User: The target is Pentatricopeptide repeat-containing protein At1g61870, mitochondrial-like, from Cucurbita.

Target sequence: MVSKGVKPNSSSYDAIIHGYGNVGDIELATKVLKSMLEDGHVSPSSRIYYSLIRSMVKEGEFDLALETCREIIKRRWVPPFEAMEGLVRGLVCISKVEEAKEVVEKTKKMLKGPAMDSWGKIEAALSL

Starting nanobody binder, numbered sequentially along the chain: QVQLVESGGGLVQPGGSLRLSCAASGFTLSNFENYWVRQAPGKGPEWLSHMSADSGSIKYTDSVKGRFTISRDNAKNTLYLQMNSLKPDDTAVYYCVALTLEQASHLYWGQGTQVTVSS

Backbone model:
């Protein structure tokens, strides 16, 4: 963290984004991330995206969580499984079954071993 | 040209009180989202409190609710944190933070003021 008060680092943004997520303000958390990206001096870490997607799923913001999932995958990071399960269940619940299938397919390509088996069980339970 | 300057830190005994001030220059605080954040030794930064630009929304993290109060004096362009019932766990550097989300938005962070709570 930069102590001189000129330019914040990744941890500075992480603190603000995580704080908004904890109080359920997904809109402002997302706006802060957008500001970070437009600034261009600080690259977002996977921790920021993981924190956001967990909060989005918790708050039922499944369209936003889907877009965030796509960004995590584009950046070649492995999304947290528990958040992806919540996202898939949420998308099915709001009748976005094709989007749920997309998440499962793309995240399965990134997984090995026990995590792959867990997806199989979830797919069967949700008739995907 | 933008500057946030925190003051009011110091050494205090458990149960004591301190009032932190943050004077802003180069911009108007009431056009920004305002925050207090602290960083204890060996830990990452912790978001404590937020006041919206129009002061219509004030939020606190659970660990400080009921003990800390954020306020702002727009005429003095100054943000405050009243800290009561201080505990050793409150020992940290306290930072004033301002964020605008309008046009080429920026997050500004002060230099910090040390608060030490010790018997």
């Amino acid at each position: 963290m930069v102590s001189k008060g000129v330019k914040p680092n990744s941890s500075s943004y992480d603190a603000i984004i995580h704080g908004y997520g904890n109080v359920g303000d997904i809109e402002l958390a997302t706006k802060v991330l957008k500001s970070m990206l437009e600034d261009g001096h600080v690259s977002p870490s996977s921790r920021i995206y993981y924190s956001l997607i967990r909060s989005m799923v918790k708050e039922g913001e499944f369209d936003l969580a889907l877009e965030t999932c796509r960004e995590i995958i584009k950046r070649r990071w492995v999304p947290p499984f528990e958040a992806m399960e919540g996202l898939v269940r949420g998308l099915v619940c709001i009748s976005k079954v094709e989007e749920a299938k997309e998440v499962v397919e793309k995240t399965k390509k990134m997984l090995k071993g026990p995590a792959m088996d867990s997806w199989g069980k979830i797919e069967a339970a949700l008739s995907l | 040209q933008v500057q946030l300057v925190e003051s009011g830190g110091g050494l205090v005994q458990p149960g004591g009180s301190l009032r932190l001030s943050c004077a802003a220059s180069g911009f108007t605080l009431s056009n920004f989202e305002n925050y207090w954040v602290r960083q204890a030794p060996g830990k990452g930064p912790e978001w404590l409190s937020h006041m919206s630009a129009d002061s219509g929304s004030i939020k606190y993290t659970d660990s400080v609710k009921g003990r800390f109060t954020i306020s702002r004096d727009n005429a003095k362009n100054t943000l405050y944190l009243q800290m009561n019932s201080l505990k050793p766990d409150d020992t940290a550097v306290y930072y004033c933070v301002a964020l605008t989300l309008e046009q080429a938005s920026h997050l500004y962070w002060g230099q910090g003021t040390q608060v030490t709570v010790s018997s």

Reply: The structures and the direction of every binding change come from computation, with no measurement to confirm them.

User: What does mutating the binder's T to L at position 100, in CDR3, do?

Reply: It is expected to enhance affinity, so this design becomes the reference, the best so far. Neither residue keeps contact with the target, but binder E102 gains a salt bridge to target K31, which suggests an indirect effect on the loop.

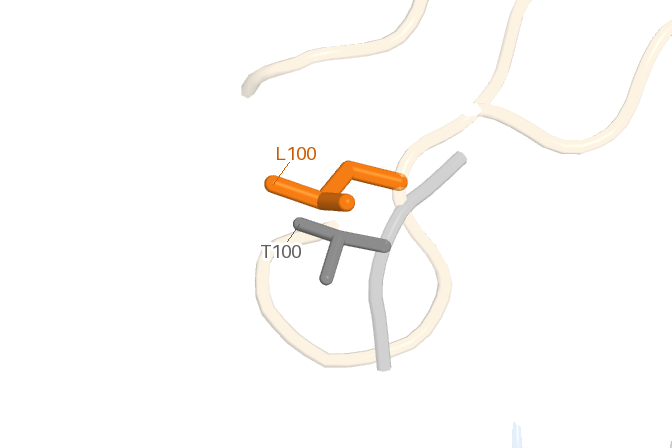
T to L at position 100, with no target residue near enough to draw; close-ups show old side chains gray, new ones orange and target residues blue. Throughout, dashed lines are the polar contacts of just the one model drawn; the description keeps to bonds found in a majority of the models.

User: What about V to A at position 97, E to Y at 102, A to L at 104 and L to N at 107?

Reply: These CDR3 mutations are expected to hurt greatly. No reliable binding arrangement emerges. In the reference, E102 pairs with target K31 and L107 rests against target P8, S12 and Y13, while V97 and A104 only graze the target. No single mutation can be blamed.

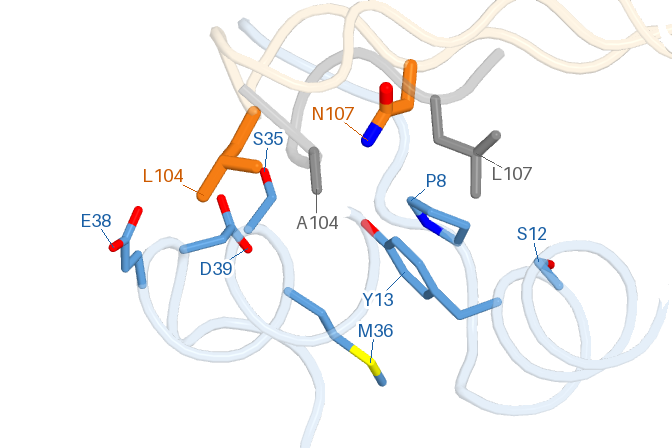
A to L at 104 and L to N at 107, overlaid on the earlier pose, with target P8, S12, Y13, S35, M36, E38 and D39.

User: And H to G at position 106?

Reply: The mutation is expected to reduce affinity. Neither residue holds onto the target, and binder S105 even gains a hydrogen bond to target D39, so the contacts leave this unexplained.

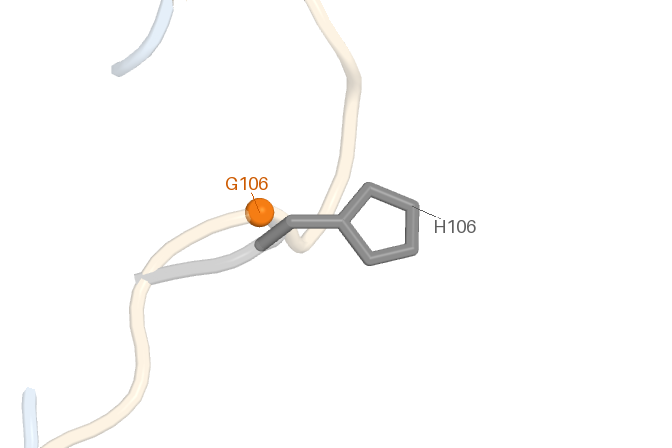
H to G at position 106, old binder overlaid on the new pose, with no target residue in range.

User: How does S to P at position 105 fare?

Reply: It is expected to hurt. Serine skims target Y13 and D39, whereas proline lies against target S35 and E38. Binder E102 loses its salt bridge to target K31, which may account for the drop.

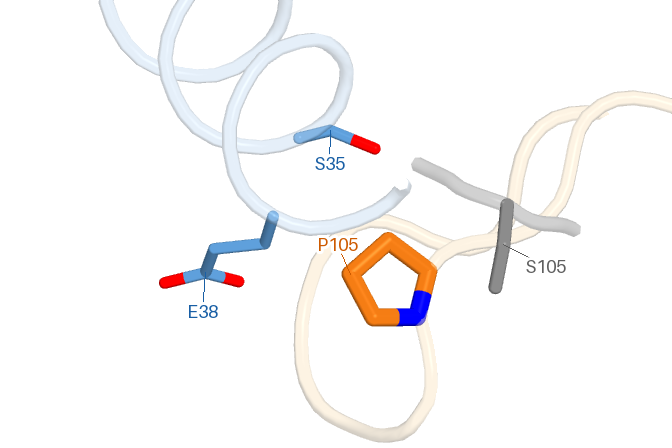
S to P at position 105, old binder overlaid on the new pose, with target S35 and E38.

User: Take Y to A at position 35, L to I at 99, A to P at 104 and H to G at 106.

Reply: Together they are expected to enhance affinity, and all carry forward in a new reference. In CDR1, A35 only brushes target Y20, giving up tyrosine's hydrogen bond to it and its packing with target I16. Position 99 shifts from target V32 to Y20, while P104 and G106 make little or no contact. Binder V2 and Y108 reach target M1, and binder L101 reaches target L28, although the K31 salt bridge goes. The interface seems to rearrange, and the credit belongs to the group.

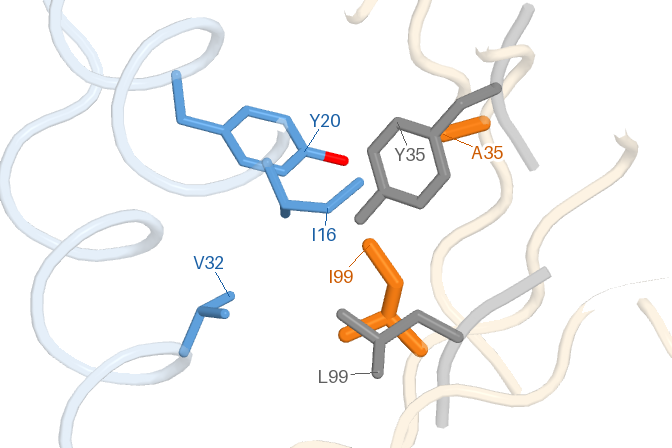
L to I at 99 and Y to A at 35, with target I16, Y20 and V32.

User: On this reference, what does S to P at position 105 do?

Reply: Affinity is expected to stay about the same, so serine remains. Proline trades serine's hydrogen bond with target S35 for packing against S35 and E38, and binder V2 loses a backbone bond to target K4. This time there is no K31 salt bridge to lose, which may explain the milder result.

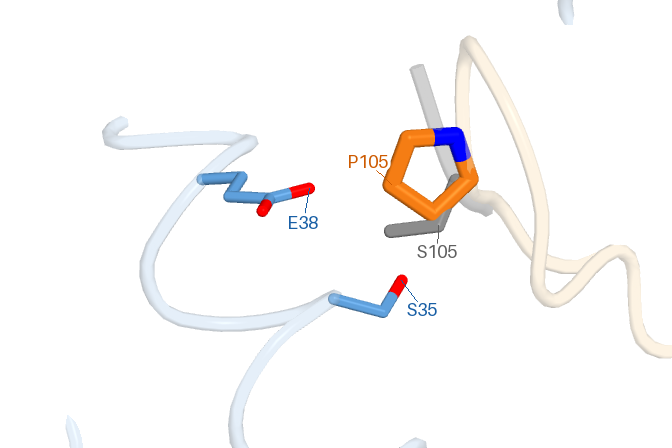
S to P at position 105, with target S35 and E38.

User: What about Y to N at position 108?

Reply: Little change is expected, and the reference stands. Asparagine gives up tyrosine's contacts with target M1 and S3, and binder W109 loses a backbone bond to target V6. New contacts, binder P104 with target E38 and binder L107 with target S12, may compensate.

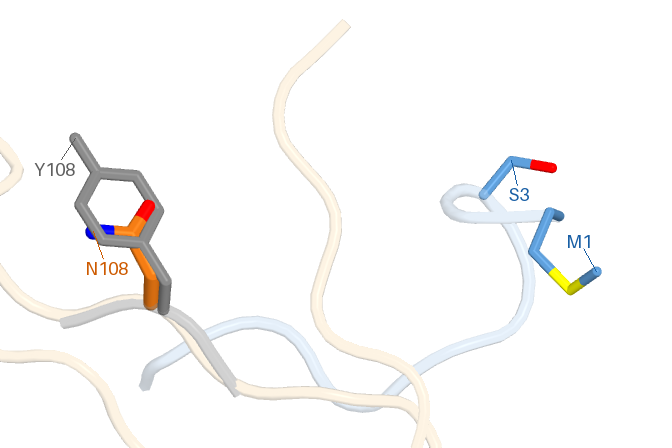
Y to N at position 108, with target M1 and S3.

User: And S to R at position 105?

Reply: This is expected to be roughly neutral and is not kept. Arginine replaces the hydrogen bond to target S35 with a salt bridge to target D39, but also approaches the positive target K7. The gain and the costs plausibly cancel.

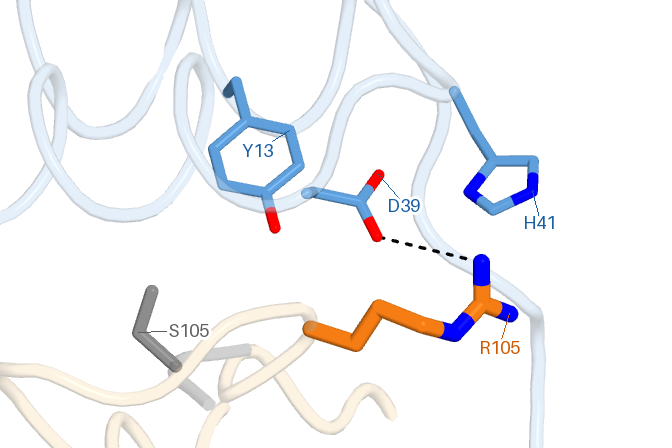
S to R at position 105, old binder overlaid on the new pose, with target Y13, D39 and H41.

User: What does S to G at position 105 do?

Reply: Glycine is expected to help, and this design becomes the reference. Where serine hydrogen-bonds to target S35, glycine does so through its backbone. Binder Q103's backbone also bonds to S35, and binder P104 settles against target E38 and D39. Having no side chain probably lets the loop fit closer to this helix.

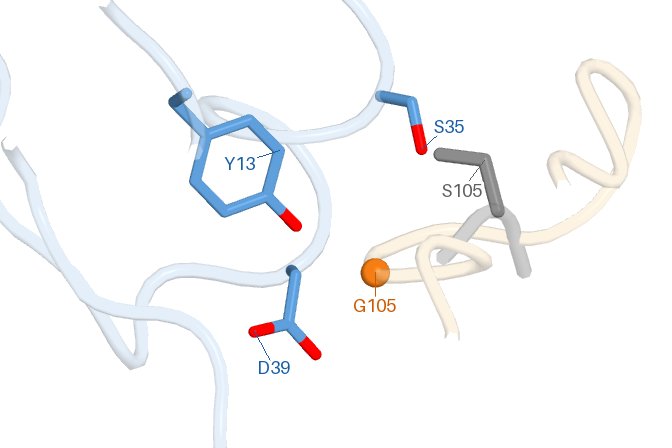
S to G at position 105, old binder overlaid on the new pose, with target Y13, S35 and D39.

User: How about L to S at position 107?

Reply: It is expected to reduce affinity. Leucine fills a largely nonpolar patch of target P8, S12, Y13 and I16, while serine just hydrogen-bonds to Y13. Binder V2 and F32 also leave target M1. Gains elsewhere, including a bond from binder L100's backbone to target S35, apparently fall short.

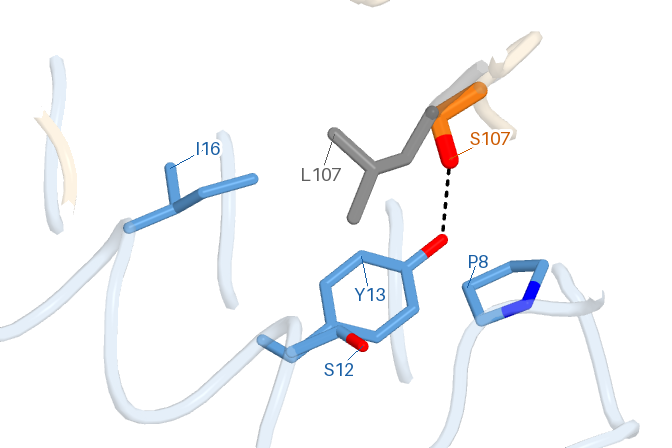
L to S at position 107, with target P8, S12, Y13 and I16.

User: And L to K at position 107?

Reply: Lysine is expected to hurt. It keeps contact with target Y13, hydrogen-bonds to target S35 and forms a salt bridge with target D39, but abandons P8, S12 and I16. The binder also loses contacts with target M1 and K4. Exposed polar bonds compete with water, so they may not repay the lost packing.

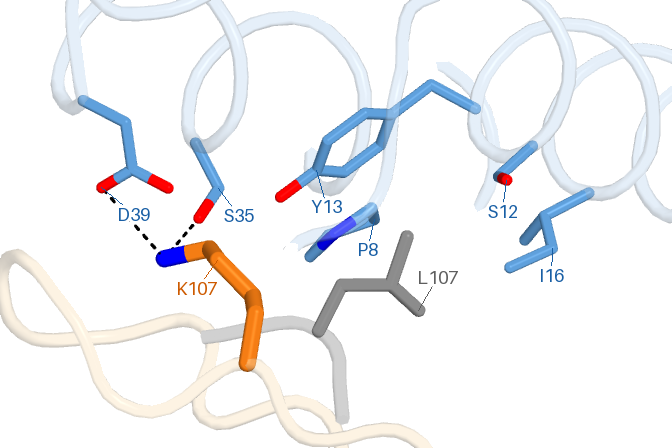
L to K at position 107, with target P8, S12, Y13, I16, S35 and D39.

User: What of Q to D at position 103 with P to A at 104?

Reply: The pair is expected to reduce affinity. Position 103 loses its backbone bond to target S35, and alanine only skims target E38 and D39, where proline sits snugly. Contacts with target M1 and K4 also go. A looser loop or added negative charge near an acidic patch could be responsible.

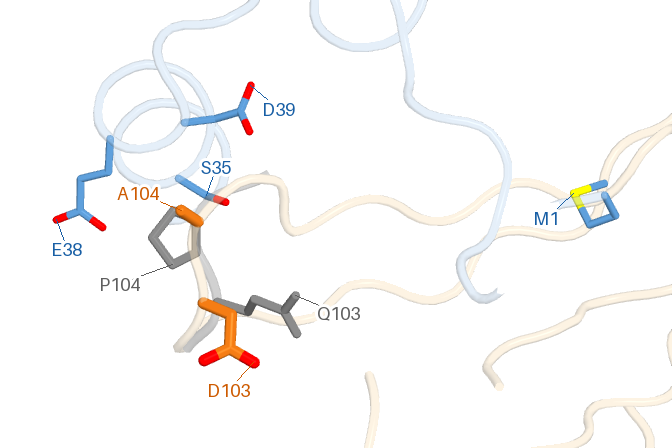
P to A at 104 and Q to D at 103, with target M1, S35, E38 and D39.

User: Consider E to N at position 33, K to A at 59, L to V at 107 and Y to L at 108.

Reply: This combination is expected to hurt. In CDR1, N33 sits closer against target L28. In CDR2, however, A59 keeps target V23 but loses lysine's salt bridge to target D25. V107 and L108 make only faint contact where their predecessors cover the target's P8 patch, M1 and S3. The losses probably add up.

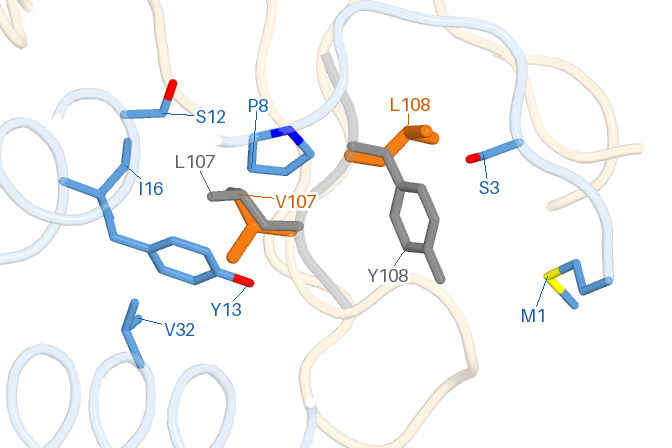
L to V at 107 and Y to L at 108, with target M1, S3, P8, S12, Y13, I16 and V32.

User: What about E to V at position 33 with P to V at 104?

Reply: A large reduction in affinity is expected. The complex cannot be modelled reliably, so the valines' contacts are unknown. In the reference, E33 grazes target L28 and P104 lies against target E38 and D39. Losing proline may unsettle the loop, but either mutation could be responsible.

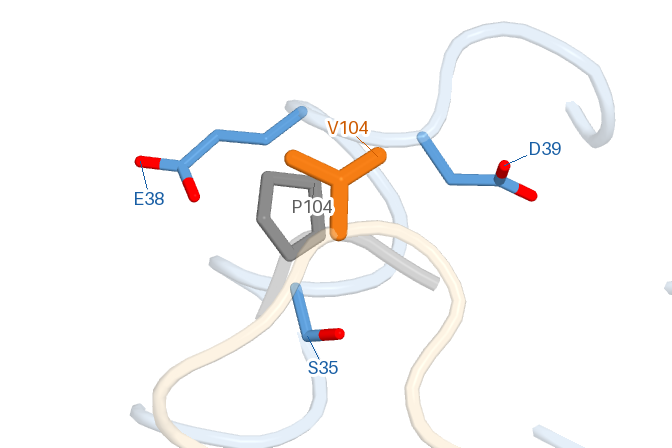
P to V at position 104, with target S35, E38 and D39.

User: And A to P at position 53 with L to S at 107?

Reply: The pair is expected to enhance affinity, and both enter the reference. Serine gives up leucine's broad patch but nestles against target Y13, bonding through both side chain and backbone. Binder E33 gains target L28, and binder I99 gains target I16. Since S107 alone is expected to hurt, P53 makes the difference in this pairing. Position 53, in CDR2, has no lasting target contact either way, so the contacts do not show how.

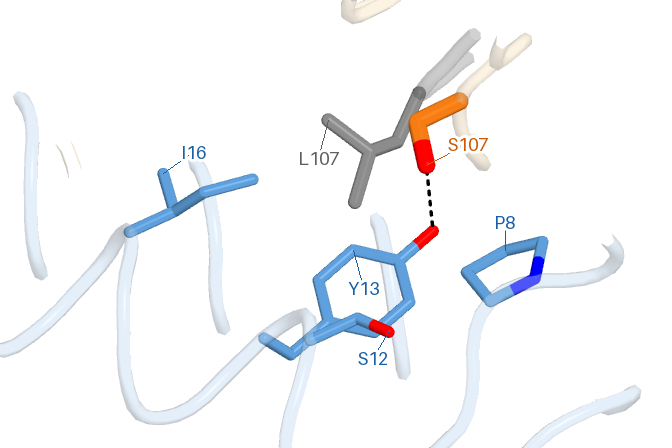
L to S at position 107, with target P8, S12, Y13 and I16.

User: How does G to Y at position 106 fare?

Reply: It is expected to hurt badly. Glycine's backbone hydrogen-bonds to target S35, whereas tyrosine only brushes S35 and D39. The binder's N-terminus also loses contacts with target M1, V2 and K4. The bulky ring probably prevents the loop's close approach.

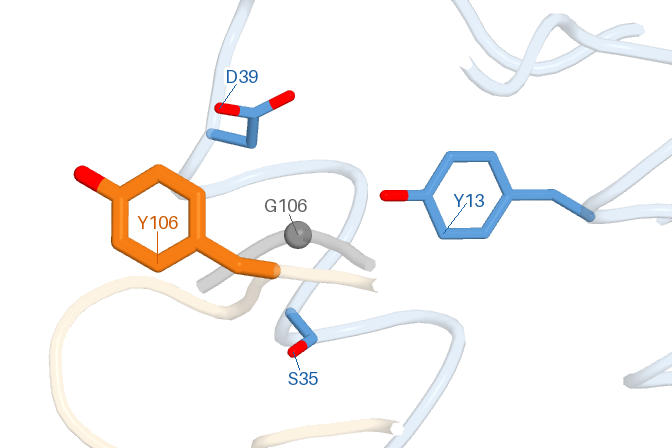
G to Y at position 106, with target Y13, S35 and D39.

User: What about A to F at position 35 with P to T at 104?

Reply: These are expected to reduce affinity sharply. No dependable complex is predicted. In the reference, A35 lightly touches target Y20 and P104's backbone bonds to target D39. Phenylalanine might crowd the rearranged interface, or threonine might reshape the loop. The starting design accommodates tyrosine at 35, so size alone is an incomplete explanation.

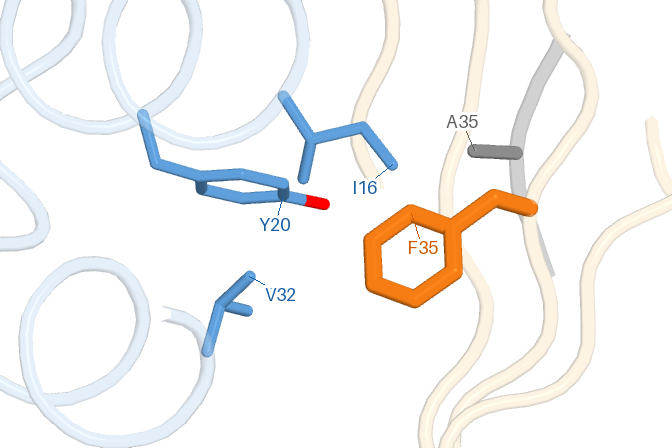
A to F at position 35, with target I16, Y20 and V32.

User: Which design is best overall?

Reply: It is the one that adds P53 and S107, and it also carries A35, I99, L100, P104, G105 and G106. It is expected to bind far better than the start, with a confidently modelled interface.

Its sequence: QVQLVESGGGLVQPGGSLRLSCAASGFTLSNFENAWVRQAPGKGPEWLSHMSPDSGSIKYTDSVKGRFTISRDNAKNTLYLQMNSLKPDDTAVYYCVAILLEQPGGSYWGQGTQVTVSS

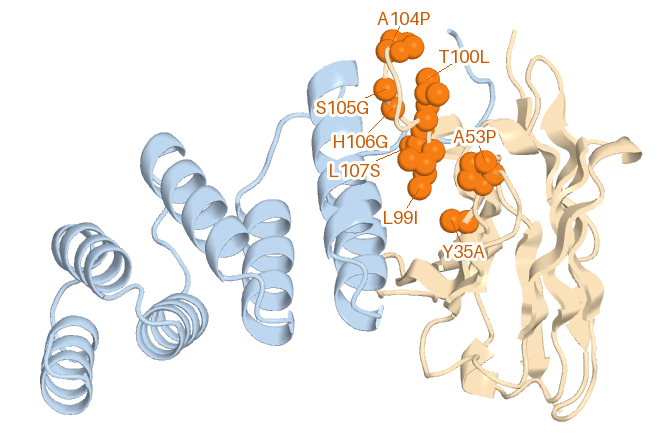
The final complex, target pale blue and binder pale orange, with side chains that differ from the start as orange spheres.

User: What does this target want from a binder?

Reply: The predictions favor nonpolar cover for its helices. Binder W47 and I99 lie over target I16 and Y20, L101 over target L28, K31 and V32, and W109 over target V6, P8, S12 and I16. Binder H50 hydrogen-bonds to target Y20, K59 offers a positive charge to target D25, and the binder's N-terminus and G110 make backbone bonds with the target's N-terminal loop. Most of these positions are never mutated, so their importance is inferred from contacts.

Near target S35 and D39, the predictions favor a CDR3 that bonds through its backbone, with proline at 104 and glycines at 105 and 106, although G106 helps only as part of a group. Position 107 suits leucine, or serine when P53 accompanies it. Leucine at 100 is favored despite having no direct side-chain role.

They argue against tyrosine at 106 and lysine at 107, and every design that replaces P104 is expected to hurt, though always alongside another mutation. A salt bridge to target D39 brings no predicted gain from either 105 or 107.